Nanobody variants against a DUF7716 domain-containing protein

The target was a DUF7716 domain-containing protein, possibly a single domain of it: MKTIKGFDGLLVIYKELEDAMGFFVDPDFKNEINCINDATYYLSETRDEDFDMEEMEDEYKTWLDYQTFRAIIDNKLEHHPNATRDELLEAVVYYLEEDDFLD

The starting nanobody: EVQLVESGGGLVQPGGSLTLSCAASGSTSRIHDMAWYRQAPGKKRELVAGIGIGGDTDYMDSVKGRFTISRDNAKNSVYLQMNSLRAEDTAVYYCAAKQYLRYGKSKVYWGQGTLVTVSS

A model of the two together, with the target as the first chain:
């Protein structure tokens, strides 16, 4: 398991990991810009760890899997290579609200 | 909801083979990760093998080269071919599946288990 601070931390690692599985957040987390921006993220690194964290509902709330998060960022940068940090955050929020990519 | 039903367990001699099957039913769209776990009496449940929707596999060290996980996405089924069985493979084997839901949510489902006994 890795612990990552804030959306800026997510952007540092989003394409650097080969064995990452899924992101989890604290149980009181909400899918809102300020929460996404400032949250602590917990990354499962093995399938066993990921399944265990899914069952620990008092400690972990599921968020996005790693490959989905990477795909959201990659899709935005493919369409807008100069996308700002805030535009990448918008793409993540859009996915969480619409279950689709923002180009 | 997703329901997982295991089959194929039984009594087998050391060196023998078994194939475990697990079928998912219900609302089975977006089942991405499937796995086999096992639990022997007095021991913790442990991951035996896992498989992703793209076919990536992982195995515990003691079963590598003897066990093969595979899946049939059209049938929402996962299989465990167990060869060269040993007494230490005796356990209840559980199927597990992770489903990705809308709005970034996910859920893990477990089967009821199927008993494998390896004994002379």
């Amino acid at each position: 398991m890795k612990t990552i601070k804030g959306f800026d931390g997510l952007l540092v690692i989003y394409k650097e990991l080969e064995d990452a599985m899924g992101f989890f957040v604290d149980p009181d987390f909400k899918n809102e810009i300020n929460c996404i921006n400032d949250a602590t993220y917990y990354l499962s690194e093995t399938r066993d760890e990921d399944f265990d964290m899914e069952e620990m509902e008092d400690e972990y709330k599921t968020w996005l899997d790693y490959q989905t998060f990477r795909a959201i960022i990659d899709n935005k940068l493919e369409h807008h290579p100069n996308a700002t940090r805030d535009e990448l955050l918008e793409a993540v929020v859009y996915y969480l609200e619409e279950d689709d990519f923002l180009d | 909801e997703v329901q997982l039903v295991e089959s194929g367990g039984g009594l087998v001699q050391p060196g023998g083979s078994l194939t475990l099957s697990c079928a998912a039913s219900g609302s089975t769209s977006r089942i991405h990760d499937m796995a086999w776990y096992r639990q022997a009496p007095g021991k913790k449940r442990e991951l035996v093998a896992g498989i992703g929707i793209g076919g990536d596999t992982d195995y515990m060290d003691s079963v590598k080269g003897r066990f093969t996980i595979s899946r049939d996405n059209a049938k929402n089924s996962v299989y465990l071919q167990m060869n060269s069985l040993r007494a230490e493979d005796t356990a209840v084997y559980y199927c597990a599946a992770k489903q990705y839901l809308r709005y970034g949510k996910s859920k893990v489902y477990w089967g009821q288990g199927t008993l494998v006994t390896v004994s002379s």

All structures and binding outcomes here were predicted by computer, and none was measured in an assay.

Candidate 1 changed the binder's G to R at position 50, I to P at 51 and S to R at 106. G50 and I51 had grazed target R47, while S106 hydrogen-bonded to target E54. Following these edits, predicted binding was far worse than for the starting baseline. No reliable pose emerged; arginine beside R47 or a proline distorting CDR2 may have been responsible.

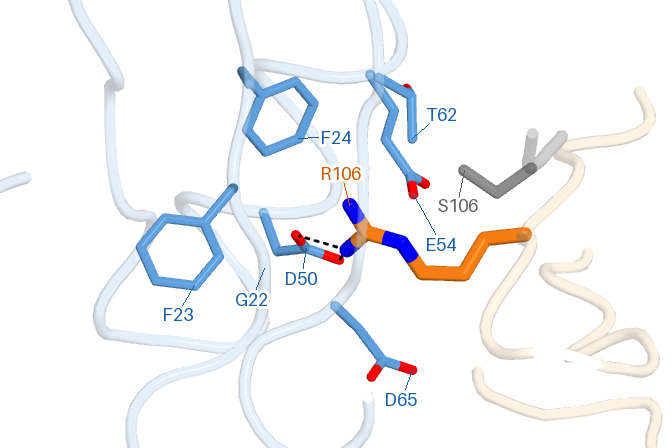
S to R at 106 (old side chain gray, new orange), with target residues including D50, E54 and T62 in blue. Dashes in these pictures mark polar contacts in a single prediction; the description keeps to bonds found in a majority of the models.

Candidate 2 changed A to W at position 96 and R to Y at 102. A96 had rested against target F51, and R102 brushed target D99. With these edits, the modelled complex was far weaker. Its geometry was uncertain, but tryptophan may have been too bulky beside F51.

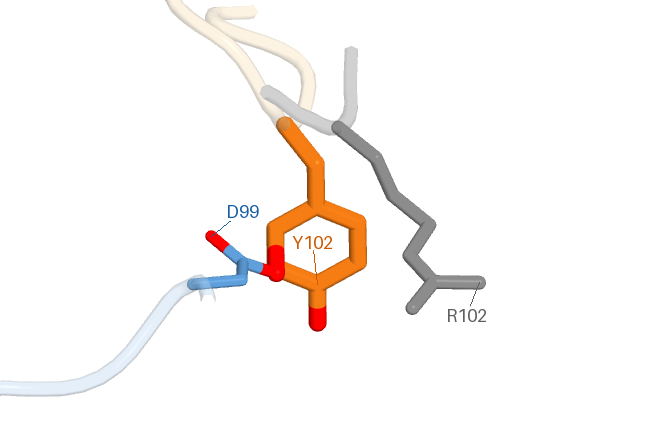
R to Y at 102, with target D99.

Candidate 3 changed Y to P at position 103, in CDR3, where tyrosine had leaned on target E97. Predicted binding went up sharply, making this the baseline. Proline nestled against target Y95, L96 and D99, and binder K107 gained a backbone hydrogen bond to target E54. The compact ring probably suited this partly hydrophobic patch and may have stiffened the loop.

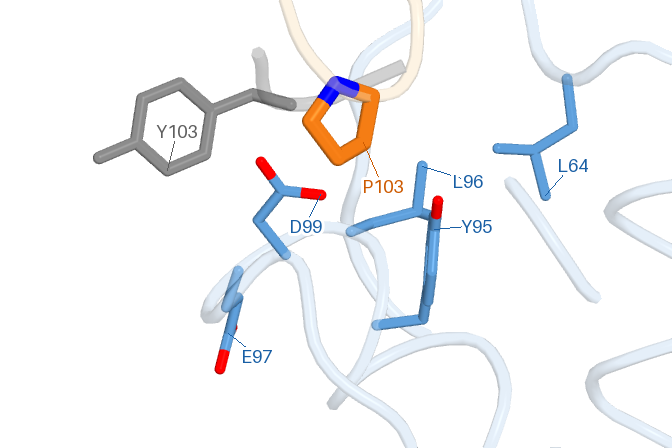
Y to P at 103, with target Y95, L96, E97 and D99.

Candidate 4 changed G to E at position 52 and G to I at 104. G52 had skimmed target R47, and G104 shared a backbone-to-backbone hydrogen bond with target W63. Afterward, the target was predicted to be bound far worse than by the baseline. No dependable pose was found; either site may have needed glycine's smallness or flexibility.

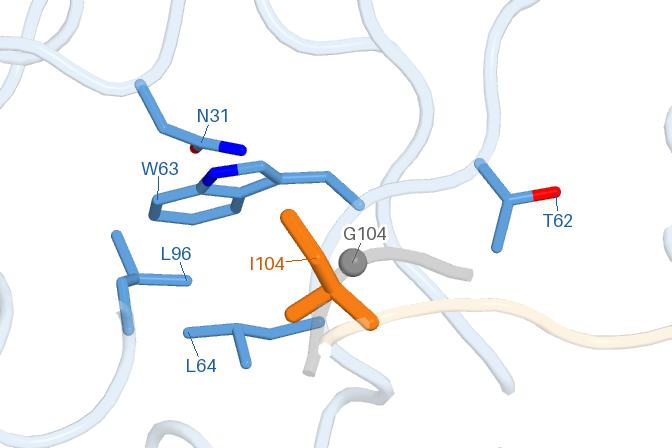
G to I at 104, with target T62, W63 and L64.

Candidate 5 changed Y to F at position 100, S to A at 106 and K to Q at 107. Y100 had packed against target D65, S106 hydrogen-bonded to target E54 and T62, and K107's backbone bonded to E54. The modelled complex was tighter, and all three edits were carried forward. F100 kept the D65 contact, A106 made only glancing contact, and Q107 had no steady partner. Binder K98 shifted its packing from target F51 to E54, and binder A35 left F51. These contacts did not explain the gain.

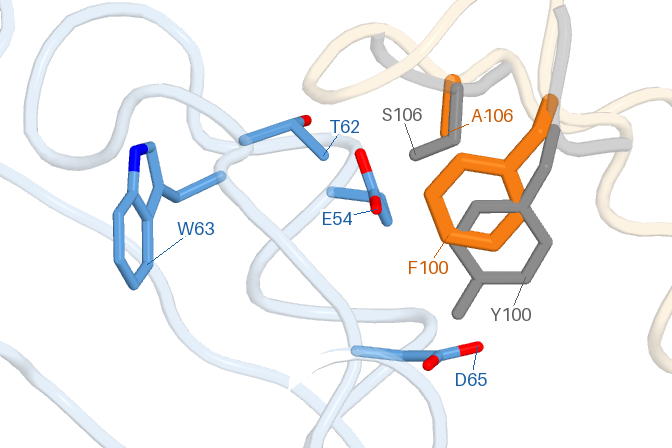
S to A at 106 and Y to F at 100, with target E54, T62 and D65.

Candidate 6 changed I to D at position 51, which had lightly touched target R47. Predicted binding stayed about level, and the baseline stood. Aspartate remained peripheral. Binder D56 lost its salt bridge to R47, perhaps offset by new packing from binder L47, K98 and F100.

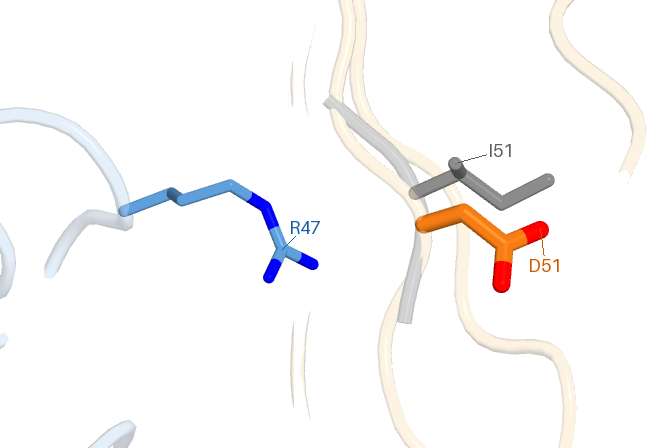
I to D at 51, with target R47.

Candidate 7 changed D to M at position 33 and F back to Y at 100. D33 had salt-bridged target R47 and touched target F51, close to the target's likewise negative D50; F100 lay against target D65. Following these edits, predicted binding was better, and this became the baseline. M33 packed against R47, D50 and F51, while Y100 retained D65. Binder H32 reached D65, binder A35 regained F51, and binder D56 added a backbone hydrogen bond to R47. Methionine plausibly replaced charge repulsion with packing, though neither edit was tested alone.

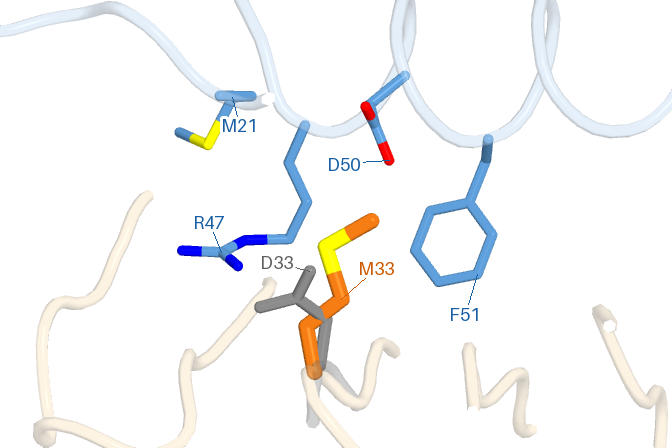
D to M at 33, with target R47, D50 and F51.

Candidate 8 changed P to D at position 103 and A to N at 106. P103 had sat against target Y95, L96 and D99, while A106 grazed target E54 and T62. With both introduced, the computed complex was far weaker. The pose was unresolved, but aspartate would likely suit neither hydrophobic L96 nor acidic D99.

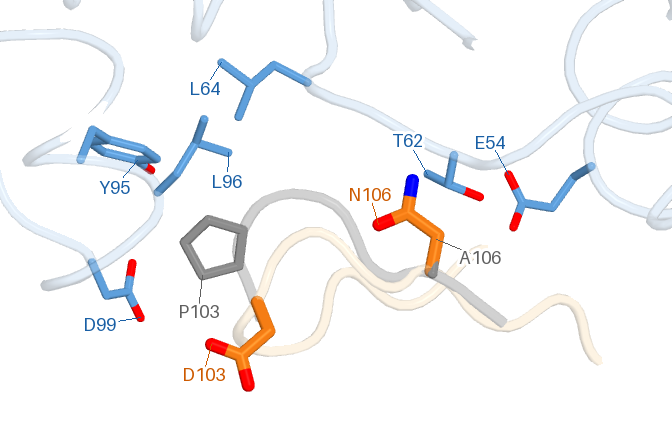
P to D at 103 and A to N at 106, overlaid on the baseline pose with target E54, T62, L96 and D99.

Candidate 9 changed I to V at position 51, D to L at 56 and D to K at 58. Both aspartates had salt-bridged target R47, which I51 only brushed. Predicted binding fell steeply. The nanobody adopted a different pose: V51 had no steady contact, L56 lay among target residues including M53, M56 and Y60, and K58 paired with the target's own D58. Losing both acidic partners of R47 probably undid the original arrangement.

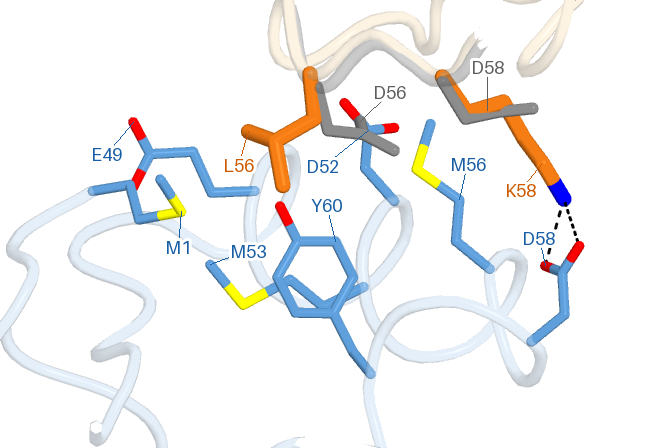
D to L at 56 and D to K at 58, with the baseline overlaid on the candidate's pose near target M53, M56, D58 and Y60.

Candidate 10 changed M back to D at position 33 and G to Y at 50. M33 had contacted target R47, D50 and F51; G50 scarcely reached R47. Afterward, the target was expected to be bound far worse than by the baseline. Y50 hydrogen-bonded to R47 and touched F51, but D33 sat near D50 without its earlier salt bridge, and binder H32 and Y100 lost target D65. Repulsion and crowding may have outweighed the added contacts.

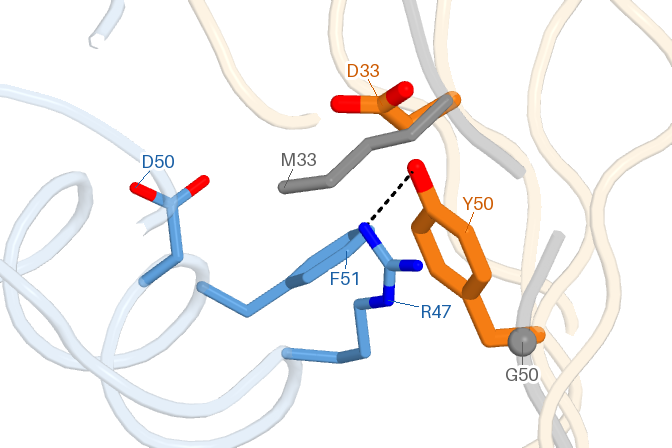
M to D at 33 and G to Y at 50, with target R47, D50 and F51.

Candidate 11 changed A to G at position 97, Y to L at 100 and P to S at 103. A97 had grazed target F51, Y100 met target D65, and P103 covered target Y95, L96 and D99. With these edits, the modelled complex was much weaker. It had no trustworthy pose, possibly because CDR3 lost both rigidity and packing.

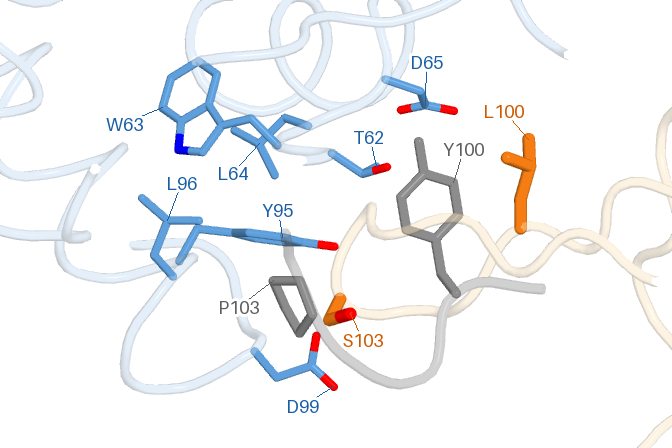
P to S at 103 and Y to L at 100, with target D65, Y95, L96 and D99.

Candidate 12 changed D to R at position 56, P to Y at 103 and A to S at 106. D56 had paired with target R47, P103 lay on the patch around target L96, and A106 skimmed target E54 and T62. Predicted binding dropped sharply, with no reliable pose. The starting design had accommodated Y103 and S106, so repulsion between R56 and R47 may have compounded the loss of proline.

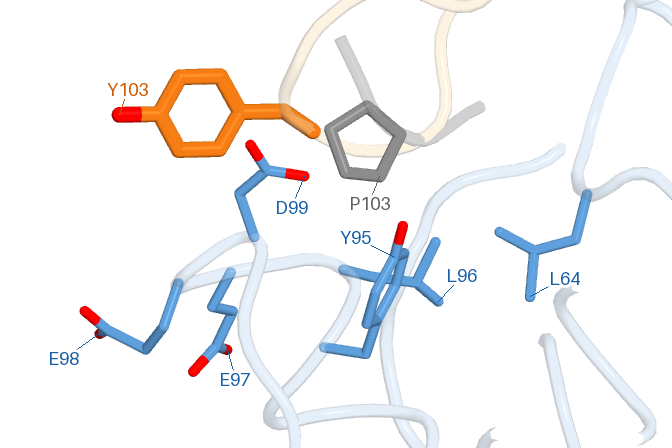
P to Y at 103, with target Y95, L96, E97 and D99.

Candidate 13 changed Q to R at position 107, at the fringe of target E54. Following this edit, the target was predicted to be bound about as well as by the baseline, which was retained. Arginine also hardly touched E54, so its charge probably found little use.

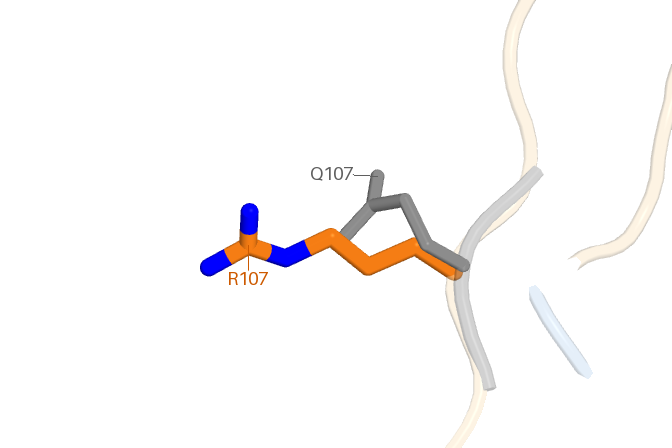
Q to R at 107, with no target residue near enough to draw.

Candidate 14 changed R to Y at position 30, D to M at 58 and V to L at 108. R30 and D58 had salt-bridged target D99 and R47 respectively, while V108 packed against target F51 and E54. The resulting complex was computed to be far weaker. Its pose was uncertain, though removing two charge pairs was a plausible cause.

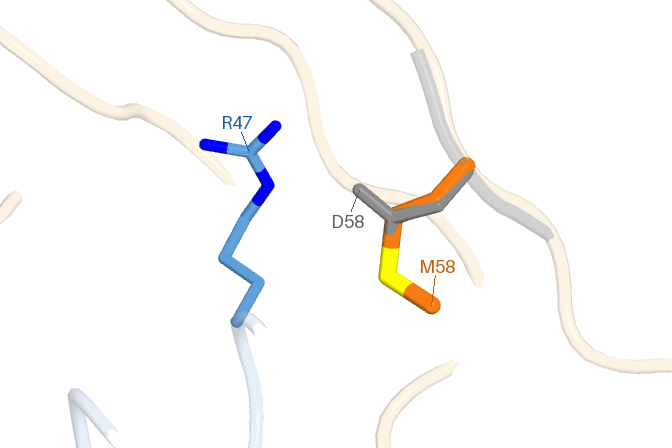
D to M at 58, overlaid on the baseline pose with target R47.

Candidate 15 changed Y to K at position 100, where the ring had rested on target D65. Predicted binding went down. Lysine merely brushed target T62, W63 and D65 and formed no salt bridge, suggesting that aromatic packing mattered more here than opposite charge.

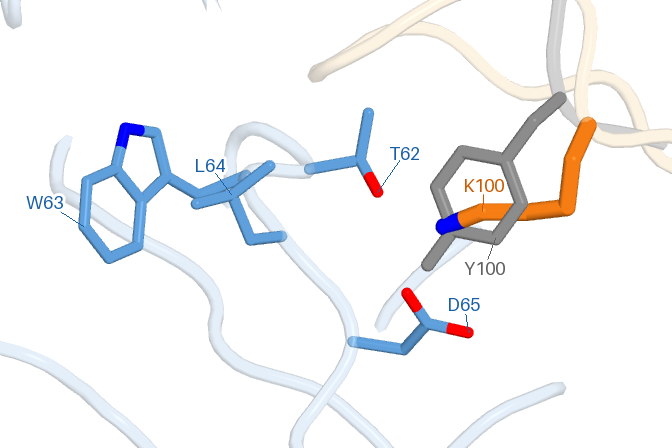
Y to K at 100, with target T62, W63 and D65.

Candidate 16 changed G to A at position 50, D to N at 58 and A to Y at 97. Binder D58 had salt-bridged target R47, while G50 and A97 grazed target R47 and F51 respectively. Following these edits, predicted binding was far worse than the baseline's. No convincing pose emerged; lost charge, added bulk or both could have contributed.

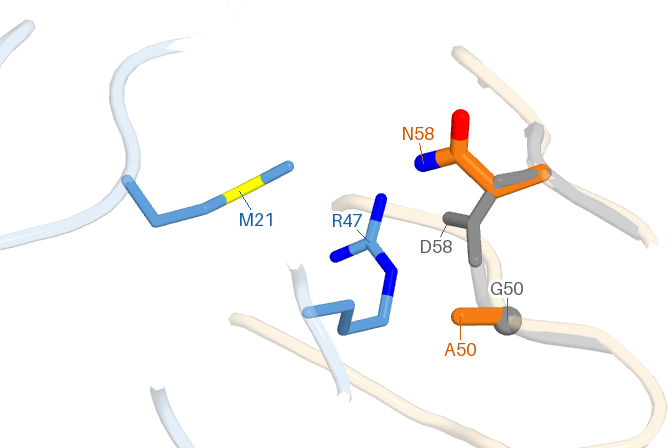
D to N at 58 and G to A at 50, overlaid on the baseline pose with target M21 and R47.

Candidate 17 changed M to I at position 33 and D to S at 58. M33 had spanned target R47, D50 and F51, and binder D58 paired with R47. With both edits, the modelled complex was far weaker. I33 kept only F51, S58 offered R47 a hydrogen bond in place of a salt bridge, and binder H32 lost target D65. Shorter reach and lost charge probably loosened the fit.

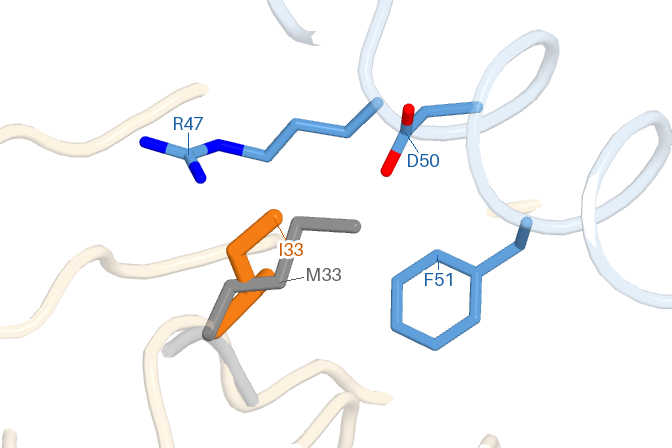
M to I at 33, with target R47, D50 and F51.

Candidate 18 changed R to K at position 30 and Y to N at 100. R30 had salt-bridged target D99, and Y100 lay against target D65. Predicted binding went down steeply. K30 preserved the bridge and binder G104 gained a backbone hydrogen bond to target W63, but N100 hardly reached D65 and binder H32 lost it. The missing ring seemed the likelier cause.

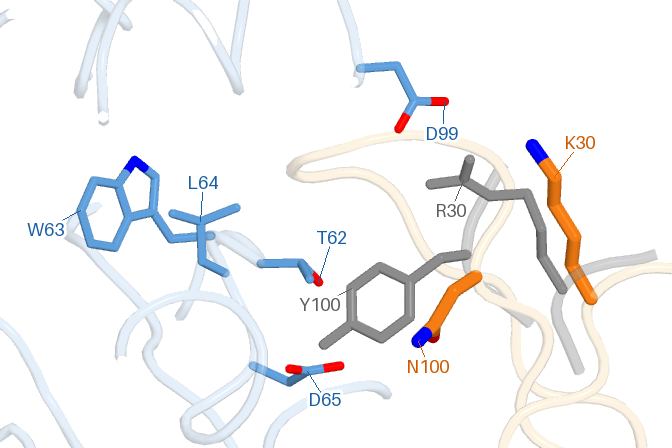
Y to N at 100 and R to K at 30, with target W63, D65 and D99.

The best design overall was candidate 7, predicted to bind far better than the start. It carried D to M at position 33, Y to P at 103, S to A at 106 and K to Q at 107.

Its sequence: EVQLVESGGGLVQPGGSLTLSCAASGSTSRIHMMAWYRQAPGKKRELVAGIGIGGDTDYMDSVKGRFTISRDNAKNSVYLQMNSLRAEDTAVYYCAAKQYLRPGKAQVYWGQGTLVTVSS

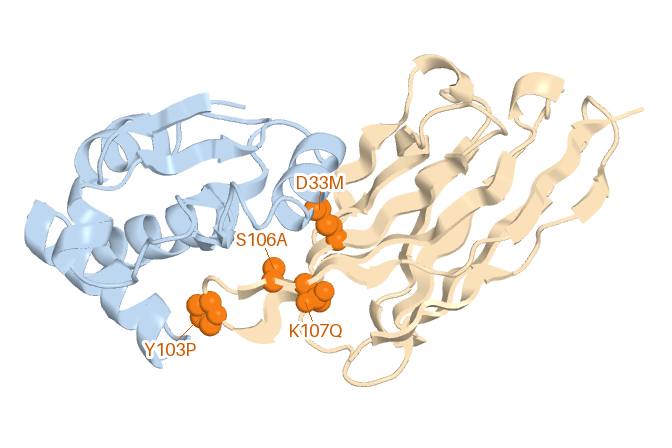
The final complex, with the target pale blue, the binder pale orange and side chains that differ from the start as orange spheres.

The predictions favored a binder that surrounded target F51 with packing from M33, A35, Y37, A96, K98 and V108, and matched the charges around it. Binder D56 and D58 paired with target R47, K98 with target D50 and E54, R45 with target E55, and R30 with target D99. Framework Y37 and W110 added hydrogen bonds to target D48 and E55 respectively.

Proline at binder position 103 had the clearest support, having been tested alone. The predictions also favored an aromatic ring at 100 and, less directly, a long neutral side chain at 33, while 51 and 107 each tolerated a new charge. Judging from combined edits, the changes to avoid were removing the acids at 56 and 58, replacing P103, and adding bulk at small binder residues such as G50, G52, A96, A97 and G104.